# Shaping a minibinder for a DinB-like protein

The target is a DinB-like domain-containing protein from Paenibacillaceae, and the sequence used here may cover just one domain. Its binding site is mostly helical, with contributions from neighbouring strands and a loop.

Target sequence: MSEITLRSIHDFRATYALIQQAIEDLTEGQLVWKPAVDKWSIKEVAAHLVDASLVHSIRIRKIVAEGSAQLPPFLLYDQDAWVADSRANETSIAEILSAFQAILYYNALFYERLTEADWSKKGLNGEKEVTISDLFQGFINHVNIHVRQIDRNKAAWSVK

Starting binder, 64 residues: QHSEIITKLAVVFFYPEQSTAFIDFEDGVTKEQQEKFVAGIREYYKEKGFPNLRVLTAEDLLFR

Predicted structure:
């Protein structure tokens, strides 16, 4: 069983580099460009990743610290409302990436100290049980999805 | 460790050792389309030797 491979803290930490490299050398004009009124700019995608990392942090900490007798329900949020409120296009991309990196680092420290029993602990999305292990791998996959979204934005920019 | 299937409806991350597929749907994919896609993914991996595939979506994990 390659449980270590599935729980690769190295892969978790490396999600910063995936985002940083996807954004590397882009101009401010590219970073703030919205492909349509209802589609995020690259800065807004990055800001969403910060927001998602904050919510992720709360969920995993509540599950491990509080989840023995009753499974904690997930903190809910409105990602579009949070991104809109963030004013990401008026924020430095360097500051957005710095925030992502700091939260990622703090969450990596959390995962590094988990016992084997902790990885199987569960939270609730409504009635659906979700483990710490599910959330860990899901976060990595989620970052990769947004890297692909950034790449699609870059491709659309180049032919607009 | 894992494989990826990229389609116009979704990206599928498959982990054979855990018999688990994570599926992230593109925007605008309806619940009906998602259910049909998941059923297809279960059948595909059943024929590949994974009859008890565990499927998790972004909605199941609430990343959005």

All structures and outcomes here come from computational prediction of the interface, and none is measured in the laboratory. Each candidate makes one swap in the best binder so far, called the current lead, and is compared with it. A swap is carried forward only when its candidate becomes the lead.

## The sheet face and the C-terminal tail

Binder F22, on the third strand, rests against target Q137. What does F22→H do?

Result: The ranking is about the same, and the current lead stays. Histidine touches target D134 and Q137, while binder Y15 loses its hydrogen bond to Q137. One flat ring may be able to stand in for another here.

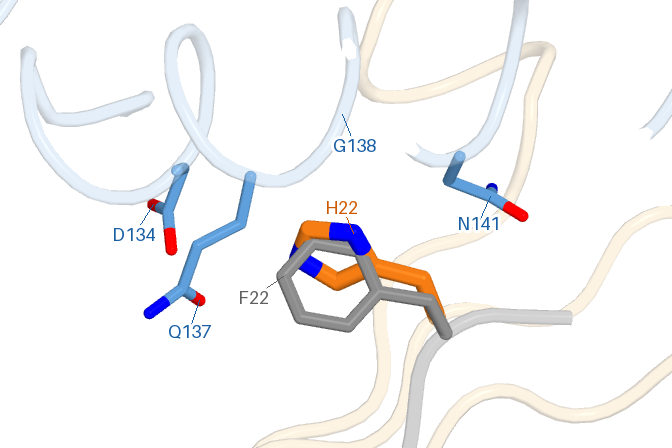
F22→H near target D134, Q137, G138 and N141, with the old side chain gray, the new one orange and target residues blue. Dashes in these pictures mark polar contacts in a single prediction; the text goes by what most predictions agree on, which may be fewer bonds.

How does F22→L fare at the same contact with target Q137?

Result: This candidate ranks far worse and is set aside. The prediction cannot place the binder reliably, so there are no new contacts to interpret. Since histidine is tolerated, ring shape may matter more than hydrophobicity.

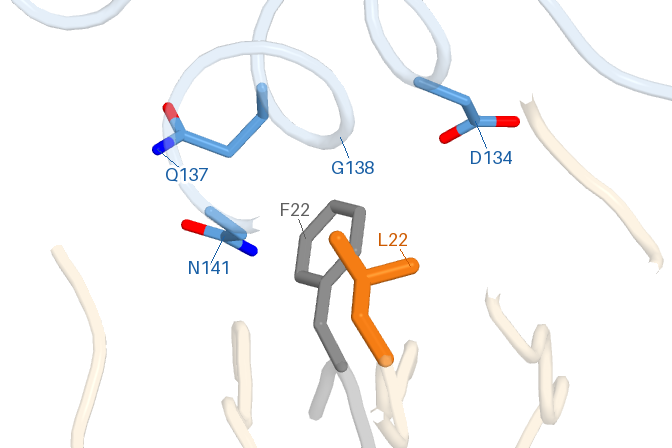
F22→L beside target D134, Q137, G138 and N141.

In the binder's tail, F63 touches target L135, G138, F139 and H142, and its backbone forms a hydrogen bond with Y77. What follows from F63→L?

Result: Predicted binding is much stronger, and this becomes the current lead. Leucine retains only the G138 and H142 contacts, but the backbone of binder R64 gains hydrogen bonds to target H142 and H146. The benefit may come from letting the tail settle differently against the helix.

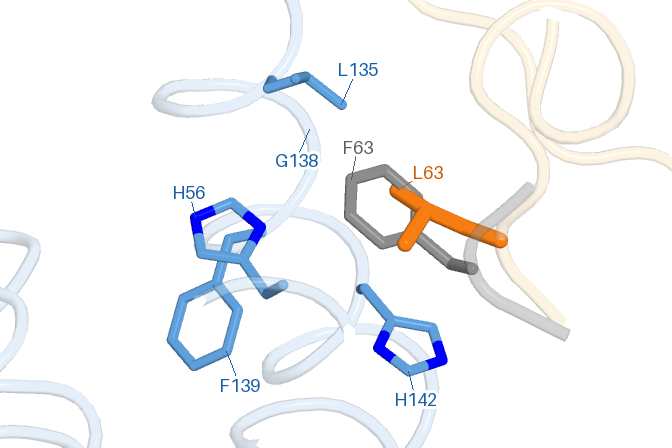
F63→L among target H56, L135, G138, F139 and H142.

## Strands against the target helix

Binder L56, on the fourth strand, lies against target D134. Is L56→R expected to help or hurt?

Result: It is expected to hurt greatly, so L56 stays. No dependable binding arrangement emerges. Arginine could in principle pair with aspartate, but binder R54 already does so, and another long, positive side chain may crowd or repel it.

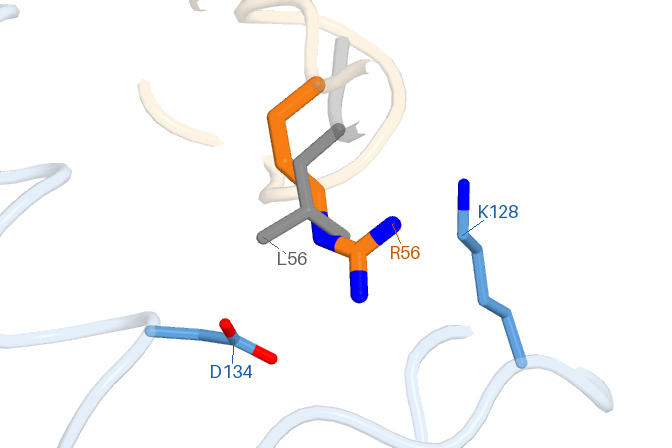
L56→R with target K128 and D134.

On the binder's third strand, D24 meets target I145. What happens with D24→I?

Result: Predicted binding is essentially unchanged, and the swap is not kept. Isoleucine touches target N141 as well as I145. Giving I145 a hydrophobic neighbour is apparently not enough by itself to improve the interface.

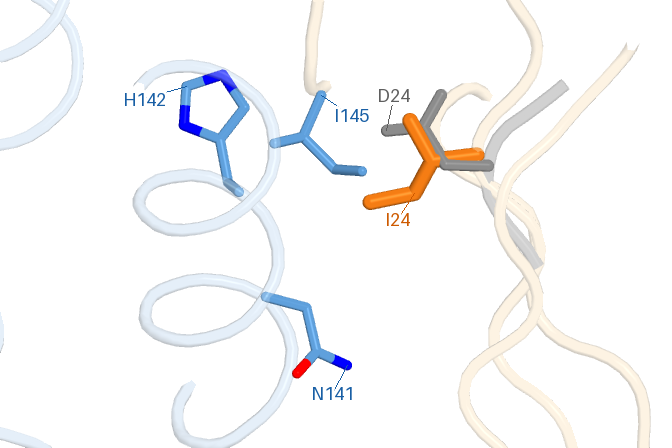
D24→I near target N141, H142 and I145.

Binder R54, on the fourth strand, forms a salt bridge with target D134. Where does R54→M rank?

Result: It ranks lower, and R54 is retained. Methionine makes no lasting contact with the target, although binder F22 now touches target N141. The likely cost is the charge pairing, which a neutral side chain cannot supply.

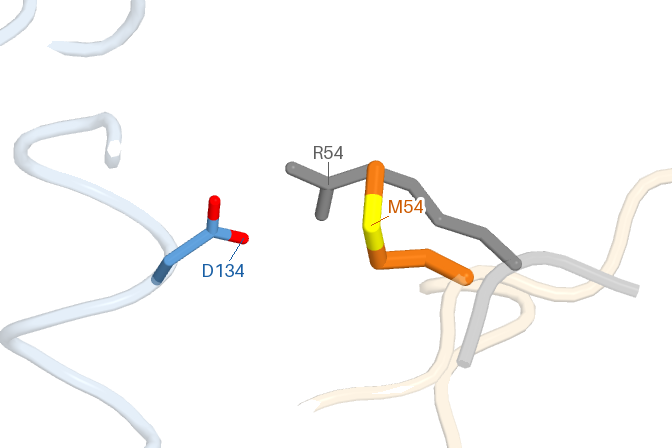
R54→M beside target D134.

F13, on the binder's second strand, covers target N141 and I145. How does F13→L compare?

Result: Predicted binding is much weaker, so F13 remains. Leucine reaches only N141. Binder V11 also loses contact with target I145, and binder Y15 loses its hydrogen bond to N141, suggesting that the phenyl ring helps seat the whole strand.

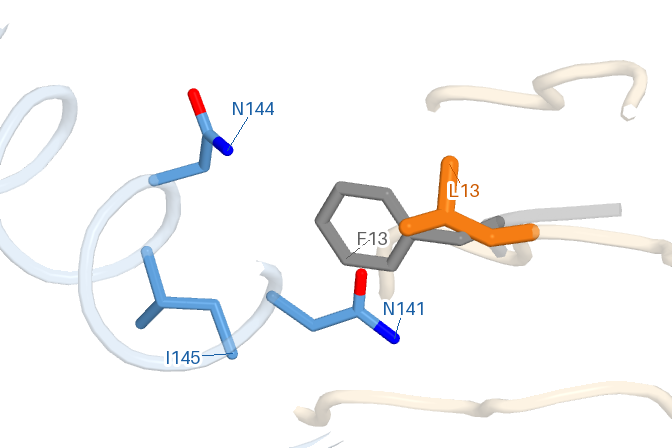
F13→L with target N141, N144 and I145.

In the current lead, which carries L63, binder F22 touches target Q137 and G138. What does F22→L do in this setting?

Result: Again it ranks far worse and is dropped. Leucine keeps Q137 but misses G138, and binder R64 loses its backbone hydrogen bonds to target H142 and H146. A flat ring here may help position the binder, with effects reaching the tail.

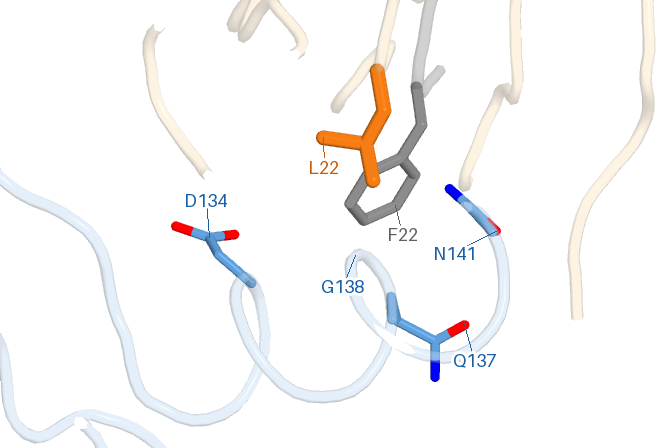
F22→L shown with target D134, Q137, G138 and N141.

## Along the tail

Binder L62 nestles against target R59, F74 and N125, with a backbone hydrogen bond to R59. What is the effect of L62→M?

Result: The candidate ranks worse, leaving the lead unchanged. Methionine preserves the hydrogen bond and touches target F74, L76 and N125, but no longer rests against R59. Its longer side chain may fit this spot less comfortably.

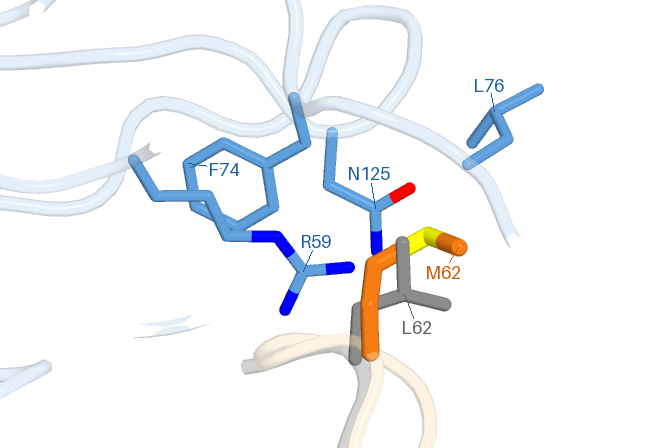
L62→M among target R59, F74, L76 and N125.

And what of L62→G, which removes the side chain lying against target R59, F74 and N125?

Result: It ranks higher and becomes the current lead. Glycine keeps only the backbone hydrogen bond to R59, and binder R64 loses its bond to target H146. The contacts do not explain the gain, though glycine's backbone freedom may relieve strain in the tail.

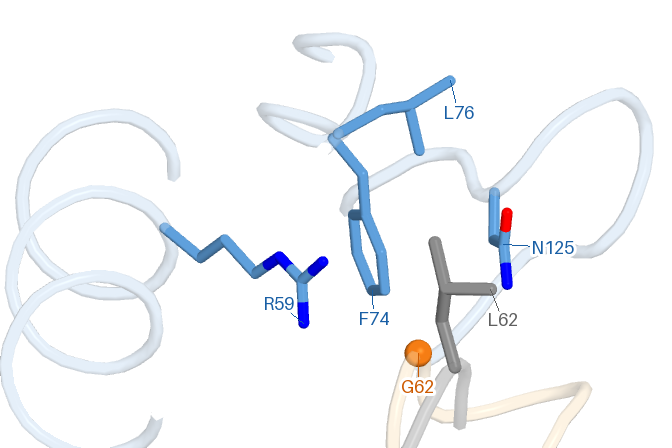
L62→G among target R59, F74, L76 and N125.

Next door, binder L63 touches target G138 and H142. How does L63→W fare?

Result: The ranking hardly moves, and L63 stays. Tryptophan adds contacts with target H56 and F139, while binder R64 loses touch with target W40 and Q79. These changes may cancel out. A large ring is tolerated, at least beside binder G62, so size alone is unlikely to explain leucine's advantage over phenylalanine.

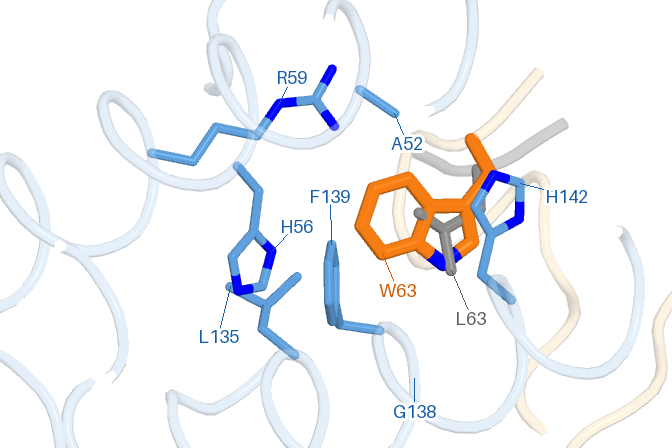
L63→W with nearby target residues including H56, G138, F139 and H142.

Binder L61 lies across target V130 and D134. Does L61→Y rank higher or lower?

Result: It ranks far lower and is discarded. Tyrosine touches target G138 instead, binder L63 loses its own G138 contact, and binder I6 parts from target R148. The bulkier ring may not fit leucine's place, shifting both the tail and the sheet.

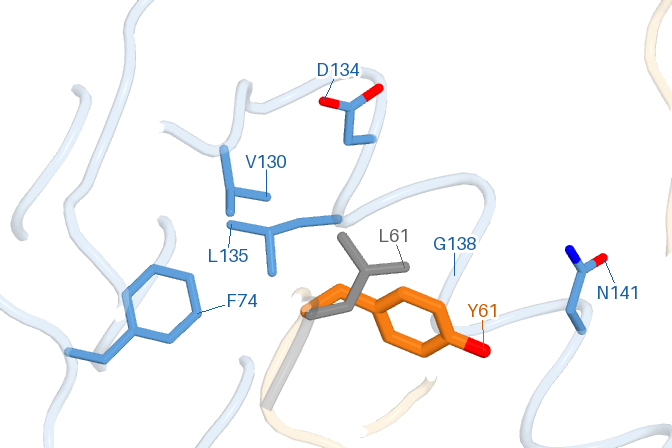
L61→Y with target residues including V130, D134 and G138.

## Charged positions around the interface

E4, on the binder's first strand, forms a salt bridge with target R148 in the current lead. What does E4→Y do?

Result: The swap is expected to hurt considerably, so E4 stays. Tyrosine finds no consistent partner, although binder F22 gains a contact with target D134. Losing the negative charge near R148 is a plausible cause.

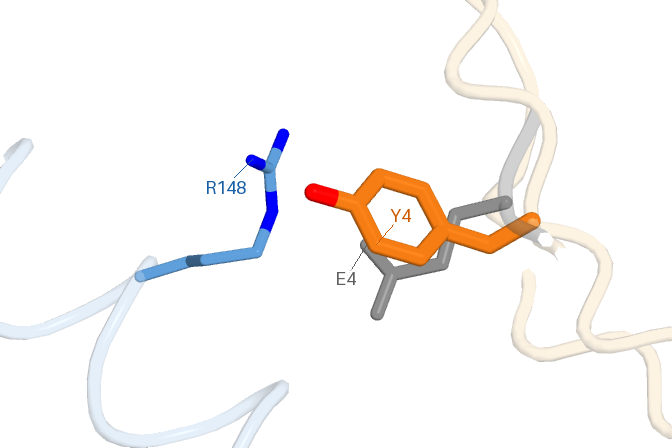
E4→Y beside target R148.

In the tail, binder E59 forms a backbone hydrogen bond with target N125. What comes of E59→H?

Result: Predicted binding holds level, and the lead keeps E59. Histidine makes the same hydrogen bond. Because that contact uses the main chain, the side chain probably matters little.

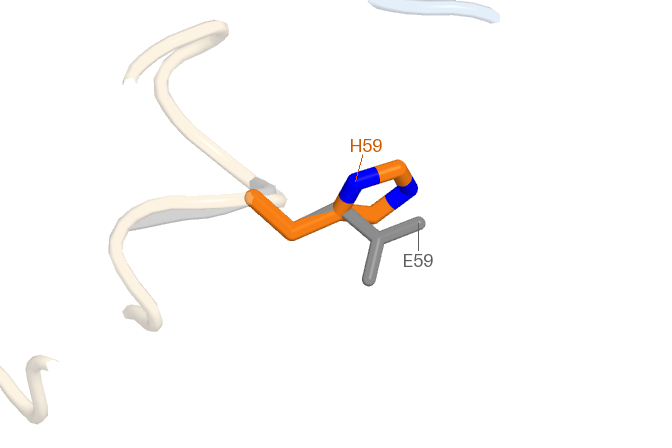
E59→H, with no target residue close enough to be drawn.

The binder's terminal residue, R64, leans on target W40 and Q79. Where does R64→Y rank?

Result: It ranks about even with the current lead and is not adopted. Tyrosine only grazes target H48, Y77, Q79 and H142. Meanwhile, binder F22 reaches target D134 and binder L61 reaches target L135, which may offset the looser terminal contact.

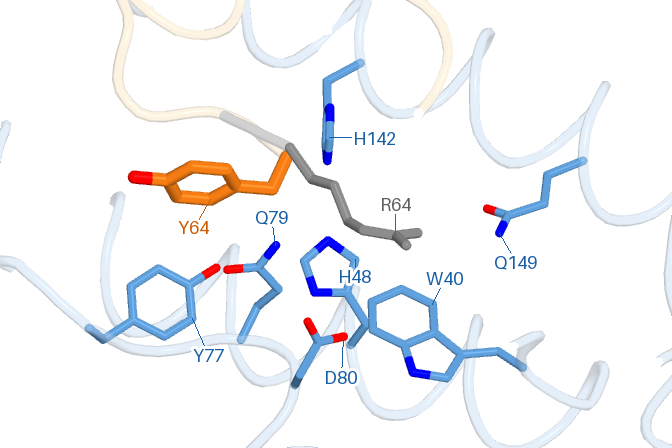
R64→Y with target residues including W40, H48, Y77, Q79 and H142.

Back on the third strand, binder D24 still sits against target I145. How does D24→F compare?

Result: Predicted binding is stronger, making this the current lead. Phenylalanine spans target N141, H142 and I145. Isoleucine, tried in an earlier lead, does not reach H142, so the ring's reach and broad face may be what count.

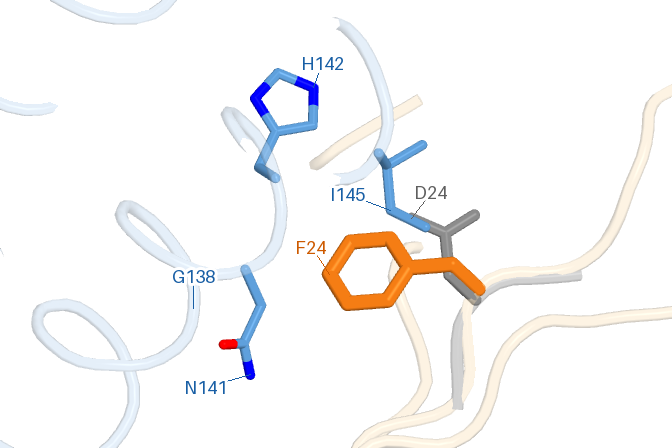
D24→F near target G138, N141, H142 and I145.

Binder D60, in the tail, rests against target K128 and forms a salt bridge with it, while its backbone bonds to target N125. What does D60→E change?

Result: The ranking is much the same, and D60 stays. Glutamate keeps the backbone hydrogen bond and still touches K128, but the salt bridge is gone. That charge pair seems to contribute little.

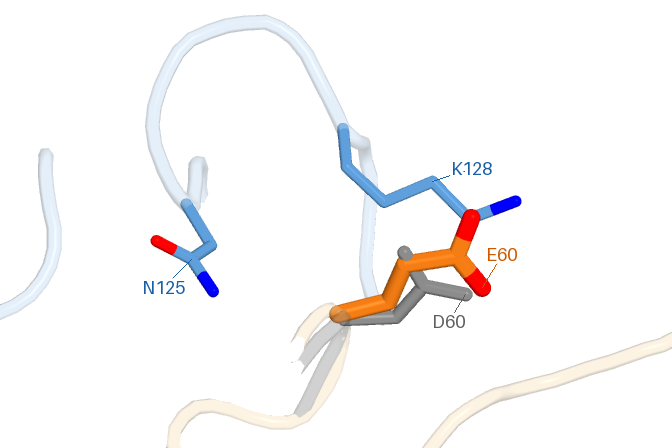
D60→E beside target N125 and K128.

## The interface as a whole

The best design carries D24→F/L62→G/F63→L. It ranks far better than the start, and its interface is predicted with confidence.

Final binder sequence: QHSEIITKLAVVFFYPEQSTAFIFFEDGVTKEQQEKFVAGIREYYKEKGFPNLRVLTAEDLGLR

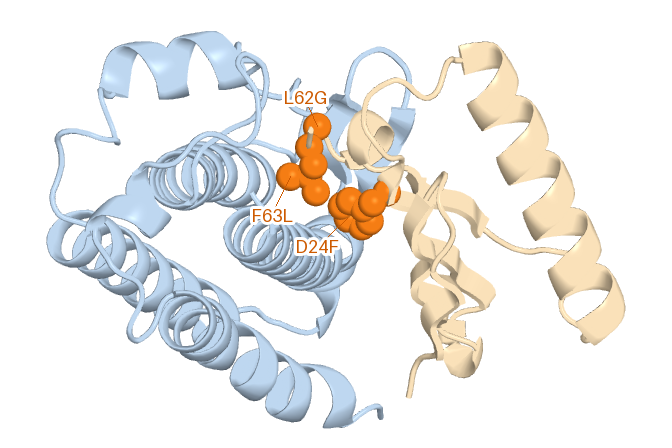
The final complex, with the target pale blue, the binder pale orange and the side chains that differ from the start as orange spheres.

The predictions favor a binder sheet that presents aromatic rings to the target helix between Q137 and I145. Binder F13 covers target N141, N144 and I145, binder F22 meets Q137 and G138, and binder F24 extends to H142. Histidine also serves at position 22. Binder Y15 adds hydrogen bonds to target Q137 and N141, though no swap tests it directly.

Around this face, they favor binder R54 opposite target D134, with leucines at binder positions 56 and 61 alongside. Glutamate is preferred to tyrosine at position 4, although its salt bridge to target R148 is not among the final model's contacts. In the tail, they favor glycine at 62, bonded through its backbone to target R59, and leucine at 63 against target G138 and H142. Binder positions 59, 60 and 64 tolerate the alternatives tried.

On the binder, the predictions argue against leucine at 13 or 22, methionine at 54 or 62, arginine at 56, tyrosine at 61 and phenylalanine at 63. Extra contacts alone are a poor guide to predicted binding, so weigh each side chain by how it leaves its neighbours seated as well as by what it touches.